# Shaping a minibinder against the bacterial protein COW52_07215

A proline, followed at once by another, stiffens a loop of the bacterial UPF0235 protein COW52_07215. That loop, a neighbouring one and a helix rich in lysine and arginine form the site considered here. The binder is an 81-residue miniprotein with three helices.

Target sequence: MFEFISKEDERGVTLKVRVQPGASRDEIIGVVEGALRIRLTSPPVEGAANKRCIRFLSKKLRIAQSRISILRGERSREKILRVQGLTSGEVRDRLSI

Starting binder: NKKAEKEAEERRKARIILEHYKKMLEDDEEVTLEEVLEFLEETLELVGLGGDPERLERMKKEVREAKKRAERKRAARRAAQ

In silico complex, binder last:
Amino acid sequence: MFEFISKEDERGVTLKVRVQPGASRDEIIGVVEGALRIRLTSPPVEGAANKRCIRFLSKKLRIAQSRISILRGERSREKILRVQGLTSGEVRDRLSI
Amino acid sequence: NKKAEKEAEERRKARIILEHYKKMLEDDEEVTLEEVLEFLEETLELVGLGGDPERLERMKKEVREAKKRAERKRAARRAAQ
Repeated sequence: MFEFISKEDERGVTLKVRVQPGASRDEIIGVVEGALRIRLTSPPVEGAANKRCIRFLSKKLRIAQSRISILRGERSREKILRVQGLTSGEVRDRLSI
Repeated sequence: NKKAEKEAEERRKARIILEHYKKMLEDDEEVTLEEVLEFLEETLELVGLGGDPERLERMKKEVREAKKRAERKRAARRAAQ
């Protein structure tokens, strides 16, 4: 199981993610300190970073946004996300890490 | 009263978003105007401020003017070197 994946079961995977807002590009930096580190072009407006994070990951993973939810850390740069319907291998392959 | 408070909050959020993208154009020579206009519209939709085409067009005009100002400042700096 990959370091940034904290749980995997029959229904999906749980990810540790750290968001860095204020970038000029949405991009995956890699896995740093056990979390998937993502830069986002999100302005400092409540909810924008979370919604942009979900949209960005939805595009990378090629799944509907509704299959991605924030379990913990809605007001934190460090978040726990749930991704339904993919295995840990599929997540790693689609994120190209 | 709650309606007026909501509208004031929406204006504040829109201004923060606009200034963020104007600053991005000023700070990053590699980002294009087209990318920033797309980011602006996407962010407004994501935070529930979409569906106001007049506001969007006003904000786009400000972004375009910010790009022109940034380009003029960079050109002047290069000419002075």

Every structure, and every verdict on whether a mutation strengthens, weakens or maintains binding, is computed rather than measured. Each mutant is made from the current lead and compared with it. The first lead is the starting binder, which the model cannot place reliably on the target.

## The binder's first two helices and their connecting loop

What does D28->E + E42->Q do? The pair is predicted to impair binding and is dropped. It lengthens an acidic side chain in the binder's loop and removes a negative charge from its second helix. Losing an acid might be costly against a basic site, but neither design has a dependable placement, and the effects of the two mutations cannot be separated.

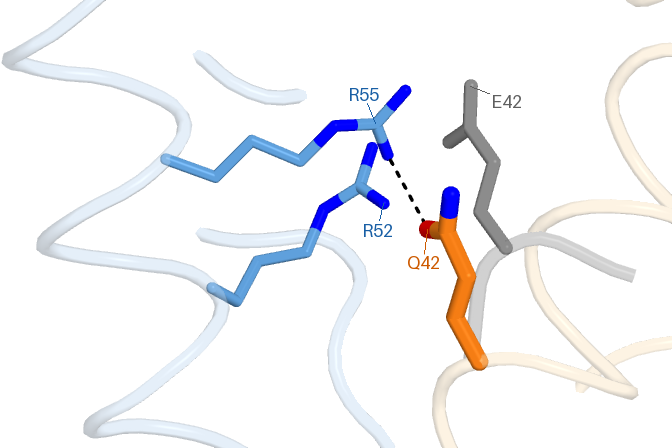
Binder mutation E42->Q near target R52 and R55, with the old side chain in gray, the new one in orange and target residues in blue. The close-ups each come from a single predicted structure, whose polar contacts are dashed; some don't hold up in repeat predictions, and the text doesn't count them.

How does H20->L, in the binder's first helix, fare? It comes out behind in the prediction. Leucine trades a flat ring that can form hydrogen bonds for a branched hydrocarbon. The binder's position remains uncertain, so no particular contact accounts for the loss, but added hydrophobicity alone does not seem to help here.

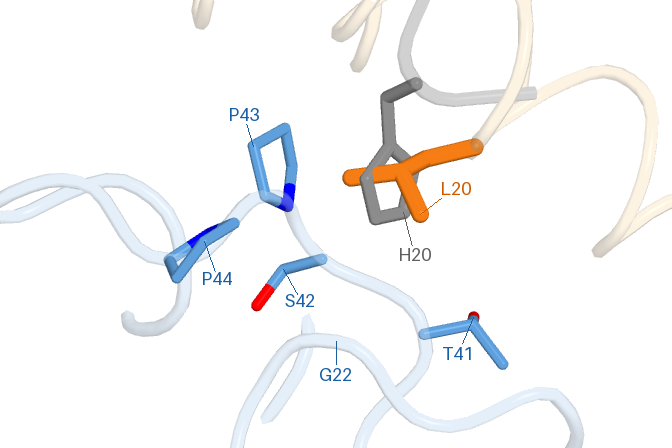
Binder mutation H20->L with target G22, T41, S42, P43 and P44.

What about E35->F + L46->R, both in the second helix? Predicted binding is weaker. An acid becomes aromatic and a leucine becomes basic, making the binder more positive. Repulsion from the target's lysines and arginines is a plausible cause, though there is no trustworthy pose to check it against.

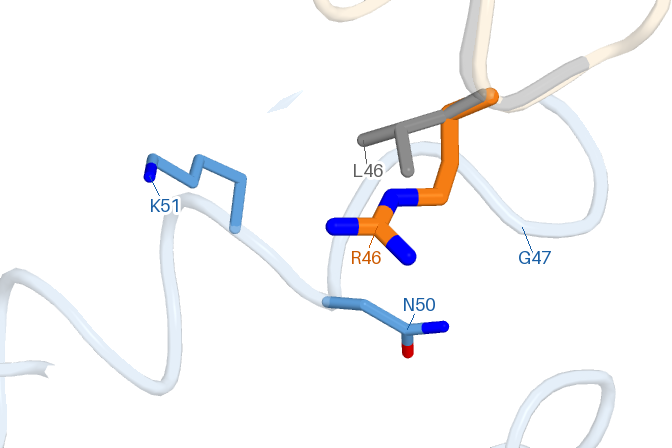
Binder mutation L46->R with target G47, N50 and K51, the old binder overlaid on the new pose.

What happens with I17->M + H20->Q in the first helix? This mutant is inferior by the score. A branched side chain and a ring both give way to flexible chains, which generally cost more to hold still at an interface. With the docking unresolved, neither mutation can be singled out.

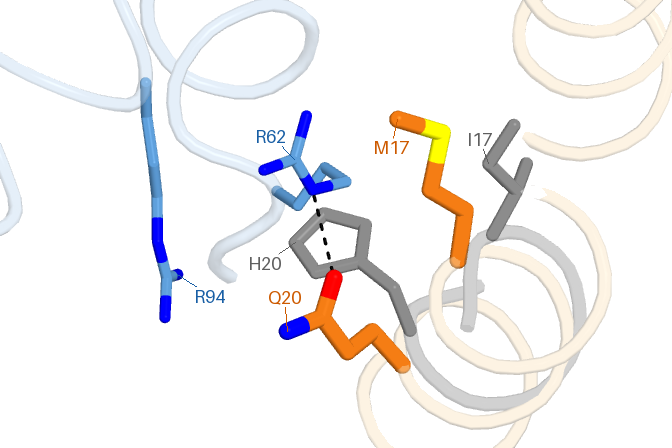
Binder mutations H20->Q and I17->M with target R62 and R94, the old binder overlaid on the new pose.

And H20->N by itself? It too is predicted to impair binding. Asparagine can mimic some of histidine's hydrogen bonding but offers less surface. No reliable contacts explain the result, though it suggests that a small polar group is not enough at this position.

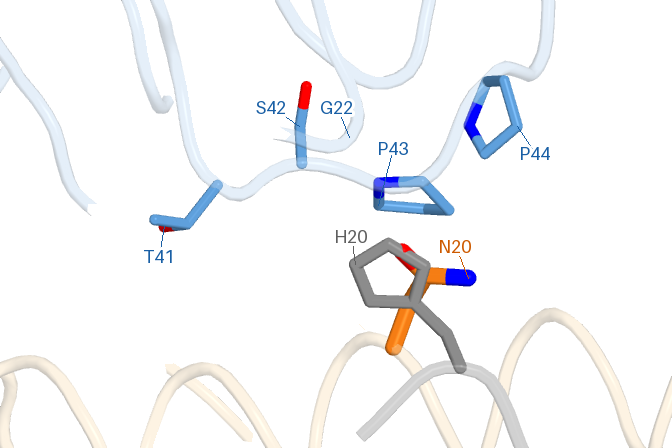
Binder mutation H20->N with target G22, T41, S42, P43 and P44.

## Around binder positions 17 and 21

How does the first helix respond to Y21->Q? Predicted binding is about the same, so the starting binder remains the current lead. An aromatic ring is exchanged for an amide, and the complex is as ill defined as before.

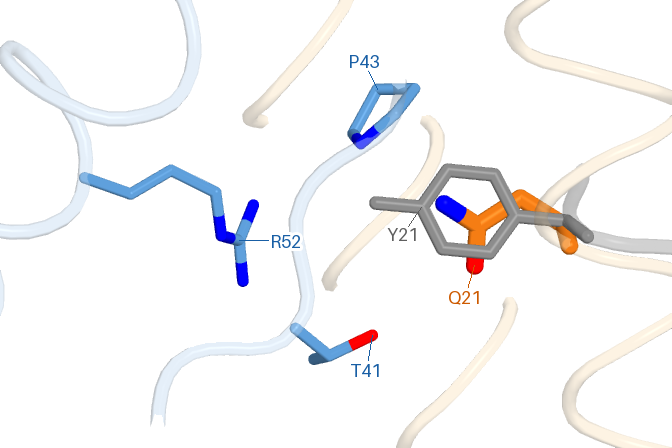
Binder mutation Y21->Q with target T41, P43 and R52.

What is the effect of I17->V? The mutant comes out roughly level in the prediction and is not kept. Valine, a carbon smaller than isoleucine, grazes target P43 and V45, whereas the isoleucine had no reliable placement. These are suitable nonpolar partners, but the touch is apparently too light to matter.

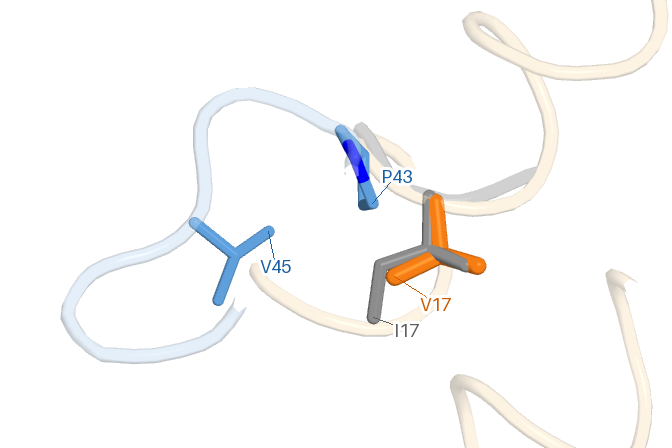
Binder mutation I17->V with target P43 and V45.

Where does Y21->R + F39->L leave the design? It falls behind in the prediction. The first helix gains a positive charge, and each of the first two helices loses an aromatic ring. Either the charge or the lost bulk could be responsible, and the uncertain pose does not say which.

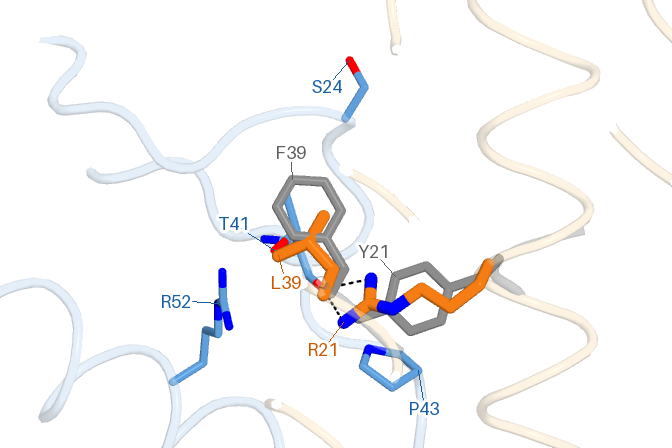
Binder mutations F39->L and Y21->R with target S24, T41, P43 and R52.

What follows from Y21->F, which removes only a hydroxyl? Predicted binding is essentially unchanged, and the lead stays. The phenylalanine brushes target T41 and P43, where no firm contact could be assigned to the tyrosine. Since glutamine was also neutral, neither the ring nor the hydroxyl at position 21 appears decisive in the starting binder.

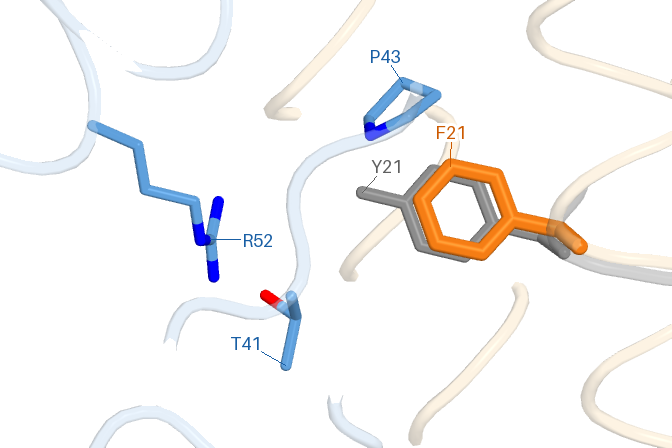
Binder mutation Y21->F with target T41, P43 and R52.

## The binder's third helix

What does R77->K change? The mutant is on a par with the current lead by the score and is set aside. The swap keeps a positive charge near the binder's C-terminus, and neither version docks in a well-defined way.

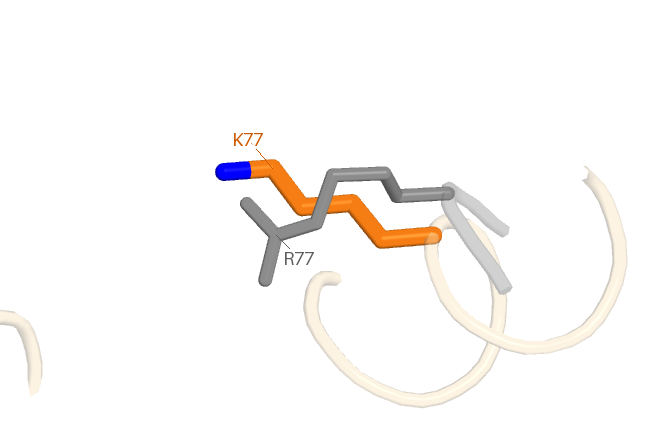
Binder mutation R77->K, with no target residue near enough to be drawn.

How about E65->K + R74->H? Again the prediction is about level, and neither mutation is retained. One reverses a charge and the other largely removes one. The placement is still unsure, but the indifference would make sense if this helix lies away from the target.

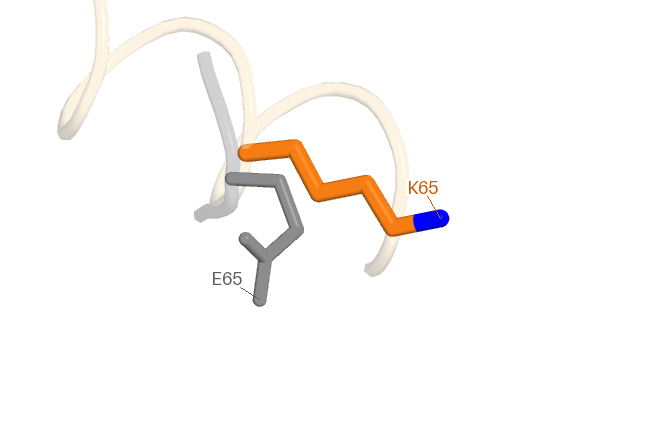
Binder mutation E65->K, with no target residue near enough to be drawn.

## Facing the target's loops

What happens with H20->Y in the first helix? It is predicted to improve binding and becomes the current lead. Where histidine had no dependable contacts, tyrosine lies against target T41, S42 and P43 and forms a hydrogen bond with the backbone of S42.

Proline rings make good partners for aromatic side chains, and loops often leave backbone groups free for hydrogen bonding. Tyrosine can exploit both features, having a broad ring with a polar tip. That combination probably explains why it helps where leucine, asparagine and the glutamine-containing mutant did not.

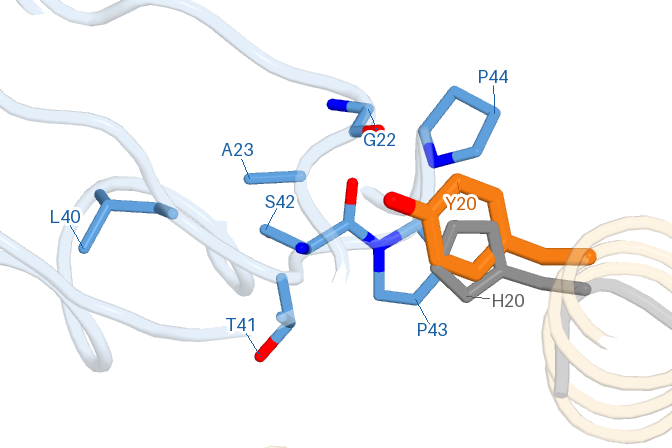
Binder mutation H20->Y with target G22, A23, L40, T41, S42, P43 and P44.

What does F39->Q, in the second helix, do to this lead? Predicted binding is far stronger, and the mutation is carried forward alongside Y20. Phenylalanine simply rested against target T41. Glutamine forms hydrogen bonds with T41 and with the backbone of target S24, linking the binder to both loops.

Binder Y21 loses its hydrogen bond to the T41 backbone, a cost that seems easily outweighed. The likely lesson is that this patch of the target is polar and is better served by an amide than by a hydrocarbon. Leucine, tried here earlier together with Y21->R, could not have made these bonds either.

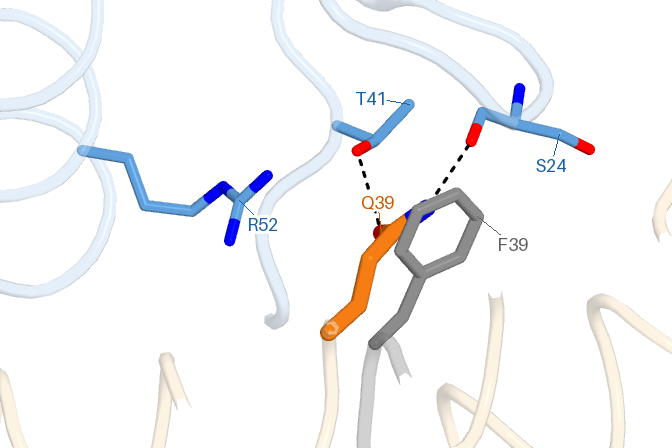
Binder mutation F39->Q with target S24, T41 and R52.

How does I17->V + Y20->E compare? It is far inferior by the score and is discarded. In the current lead, binder I17 sits against target P43 and V45 while Y20 covers the stretch from T41 to P43. In the mutant, the model can no longer settle on where the binder goes.

Y20->E is the likelier culprit, since it puts a charge in place of the ring that lay on the proline, and I17->V alone was neutral. That test was made in the starting binder, however, so a contribution from valine cannot be excluded.

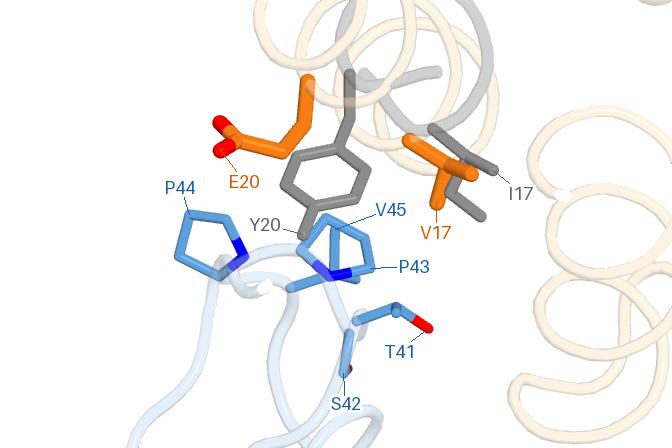
Binder mutations Y20->E and I17->V with target T41, S42, P43, P44 and V45.

## Facing the target's basic helix

What comes of Q39->Y + L46->E in the binder's second helix? The mutant comes out far behind in the prediction and is not kept. Position 39 gives up its hydrogen bonds to target S24 and T41, and the tyrosine leans on target R52 instead. L46 had rested against target K51, R52 and R55. The glutamate touches N50 and K51 and forms hydrogen bonds with the backbone of A49, N50 and K51.

The binder appears to have shifted. Its E42 now meets target K51, while its I17 leaves V45 and its M24 leaves S24 and T41. Losing the Q39 anchor could well explain this, but glutamate at 46 is not tested alone.

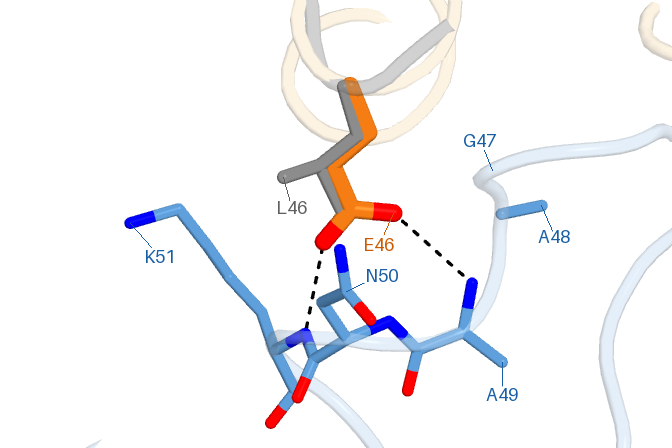
Binder mutation L46->E with target G47, A48, A49, N50 and K51, the old binder overlaid on the new pose.

And what of K22->E + L46->D, in the first and second helices? The pair is predicted to improve binding and becomes the current lead. Position 22 has no persistent contact with the target as either lysine or glutamate. At 46, leucine lay against target K51, R52 and R55, whereas aspartate stays against K51 and forms a salt bridge with R55.

Nearby contacts rearrange. Binder E45 takes up a salt bridge with R55 as E42 loses its own, and binder V47 meets target V45 as I17 leaves it. Binder T43 loses its hydrogen bond to R52.

D46 is the more direct explanation, but E22 also makes the binder more negative and could help from a distance, so the credit belongs to the pair. Given the Q39->Y + L46->E result, an acid at 46 is no guarantee. Its length may matter, or it may help only while Q39 holds the binder in place.

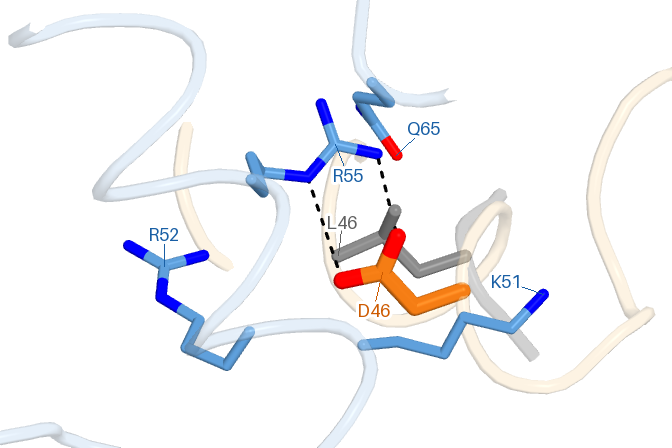
Binder mutation L46->D with target K51, R52, R55 and Q65.

## The assembled interface

The best design overall carries H20->Y + K22->E + F39->Q + L46->D. It is far superior to the starting binder by the score, and its interface is modelled with confidence.

Final binder: NKKAEKEAEERRKARIILEYYEKMLEDDEEVTLEEVLEQLEETLEDVGLGGDPERLERMKKEVREAKKRAERKRAARRAAQ

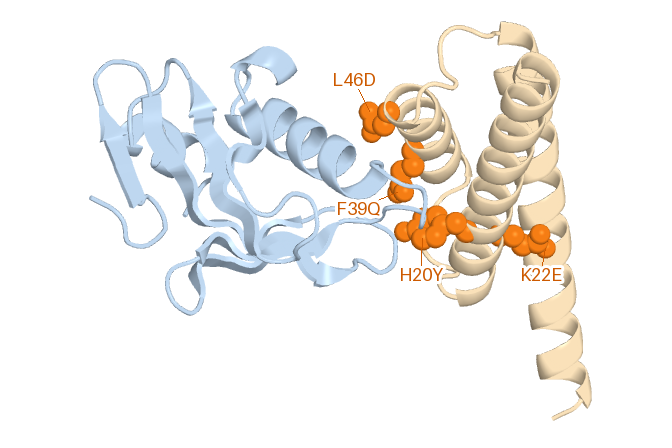
The whole final complex, with the target in pale blue, the binder in pale orange and the side chains that differ from the start as orange spheres.

## What this target wants from a binder

At the target's proline loop, the predictions favor tyrosine at binder position 20, with its ring against P43 and a hydrogen bond to the S42 backbone. Nonpolar surface surrounds it: binder I17 and T43 touch P43, I16 touches P44 and V45, K13 touches V45, and V47 touches V45 and A48.

Between the loops, they favor glutamine at binder position 39, bonding to target S24 and T41, the largest single predicted gain. Binder M24, D28 and V31 also gather around S24, with D28 forming a hydrogen bond to it.

Toward the target's basic residues, they favor acids along the binder's second helix. In the final model, binder E35 pairs with target R25, E42 with R52 and K59, and E45 and D46 with R55, though none of these acids is tested in isolation.

The predictions argue against leucine or asparagine at binder position 20 and phenylalanine at 39. With less certainty, because the mutations came in pairs, they also disfavor glutamine or glutamate at 20, leucine or tyrosine at 39, and making the second helix more positive. The mutations tried in the third helix make little predicted difference.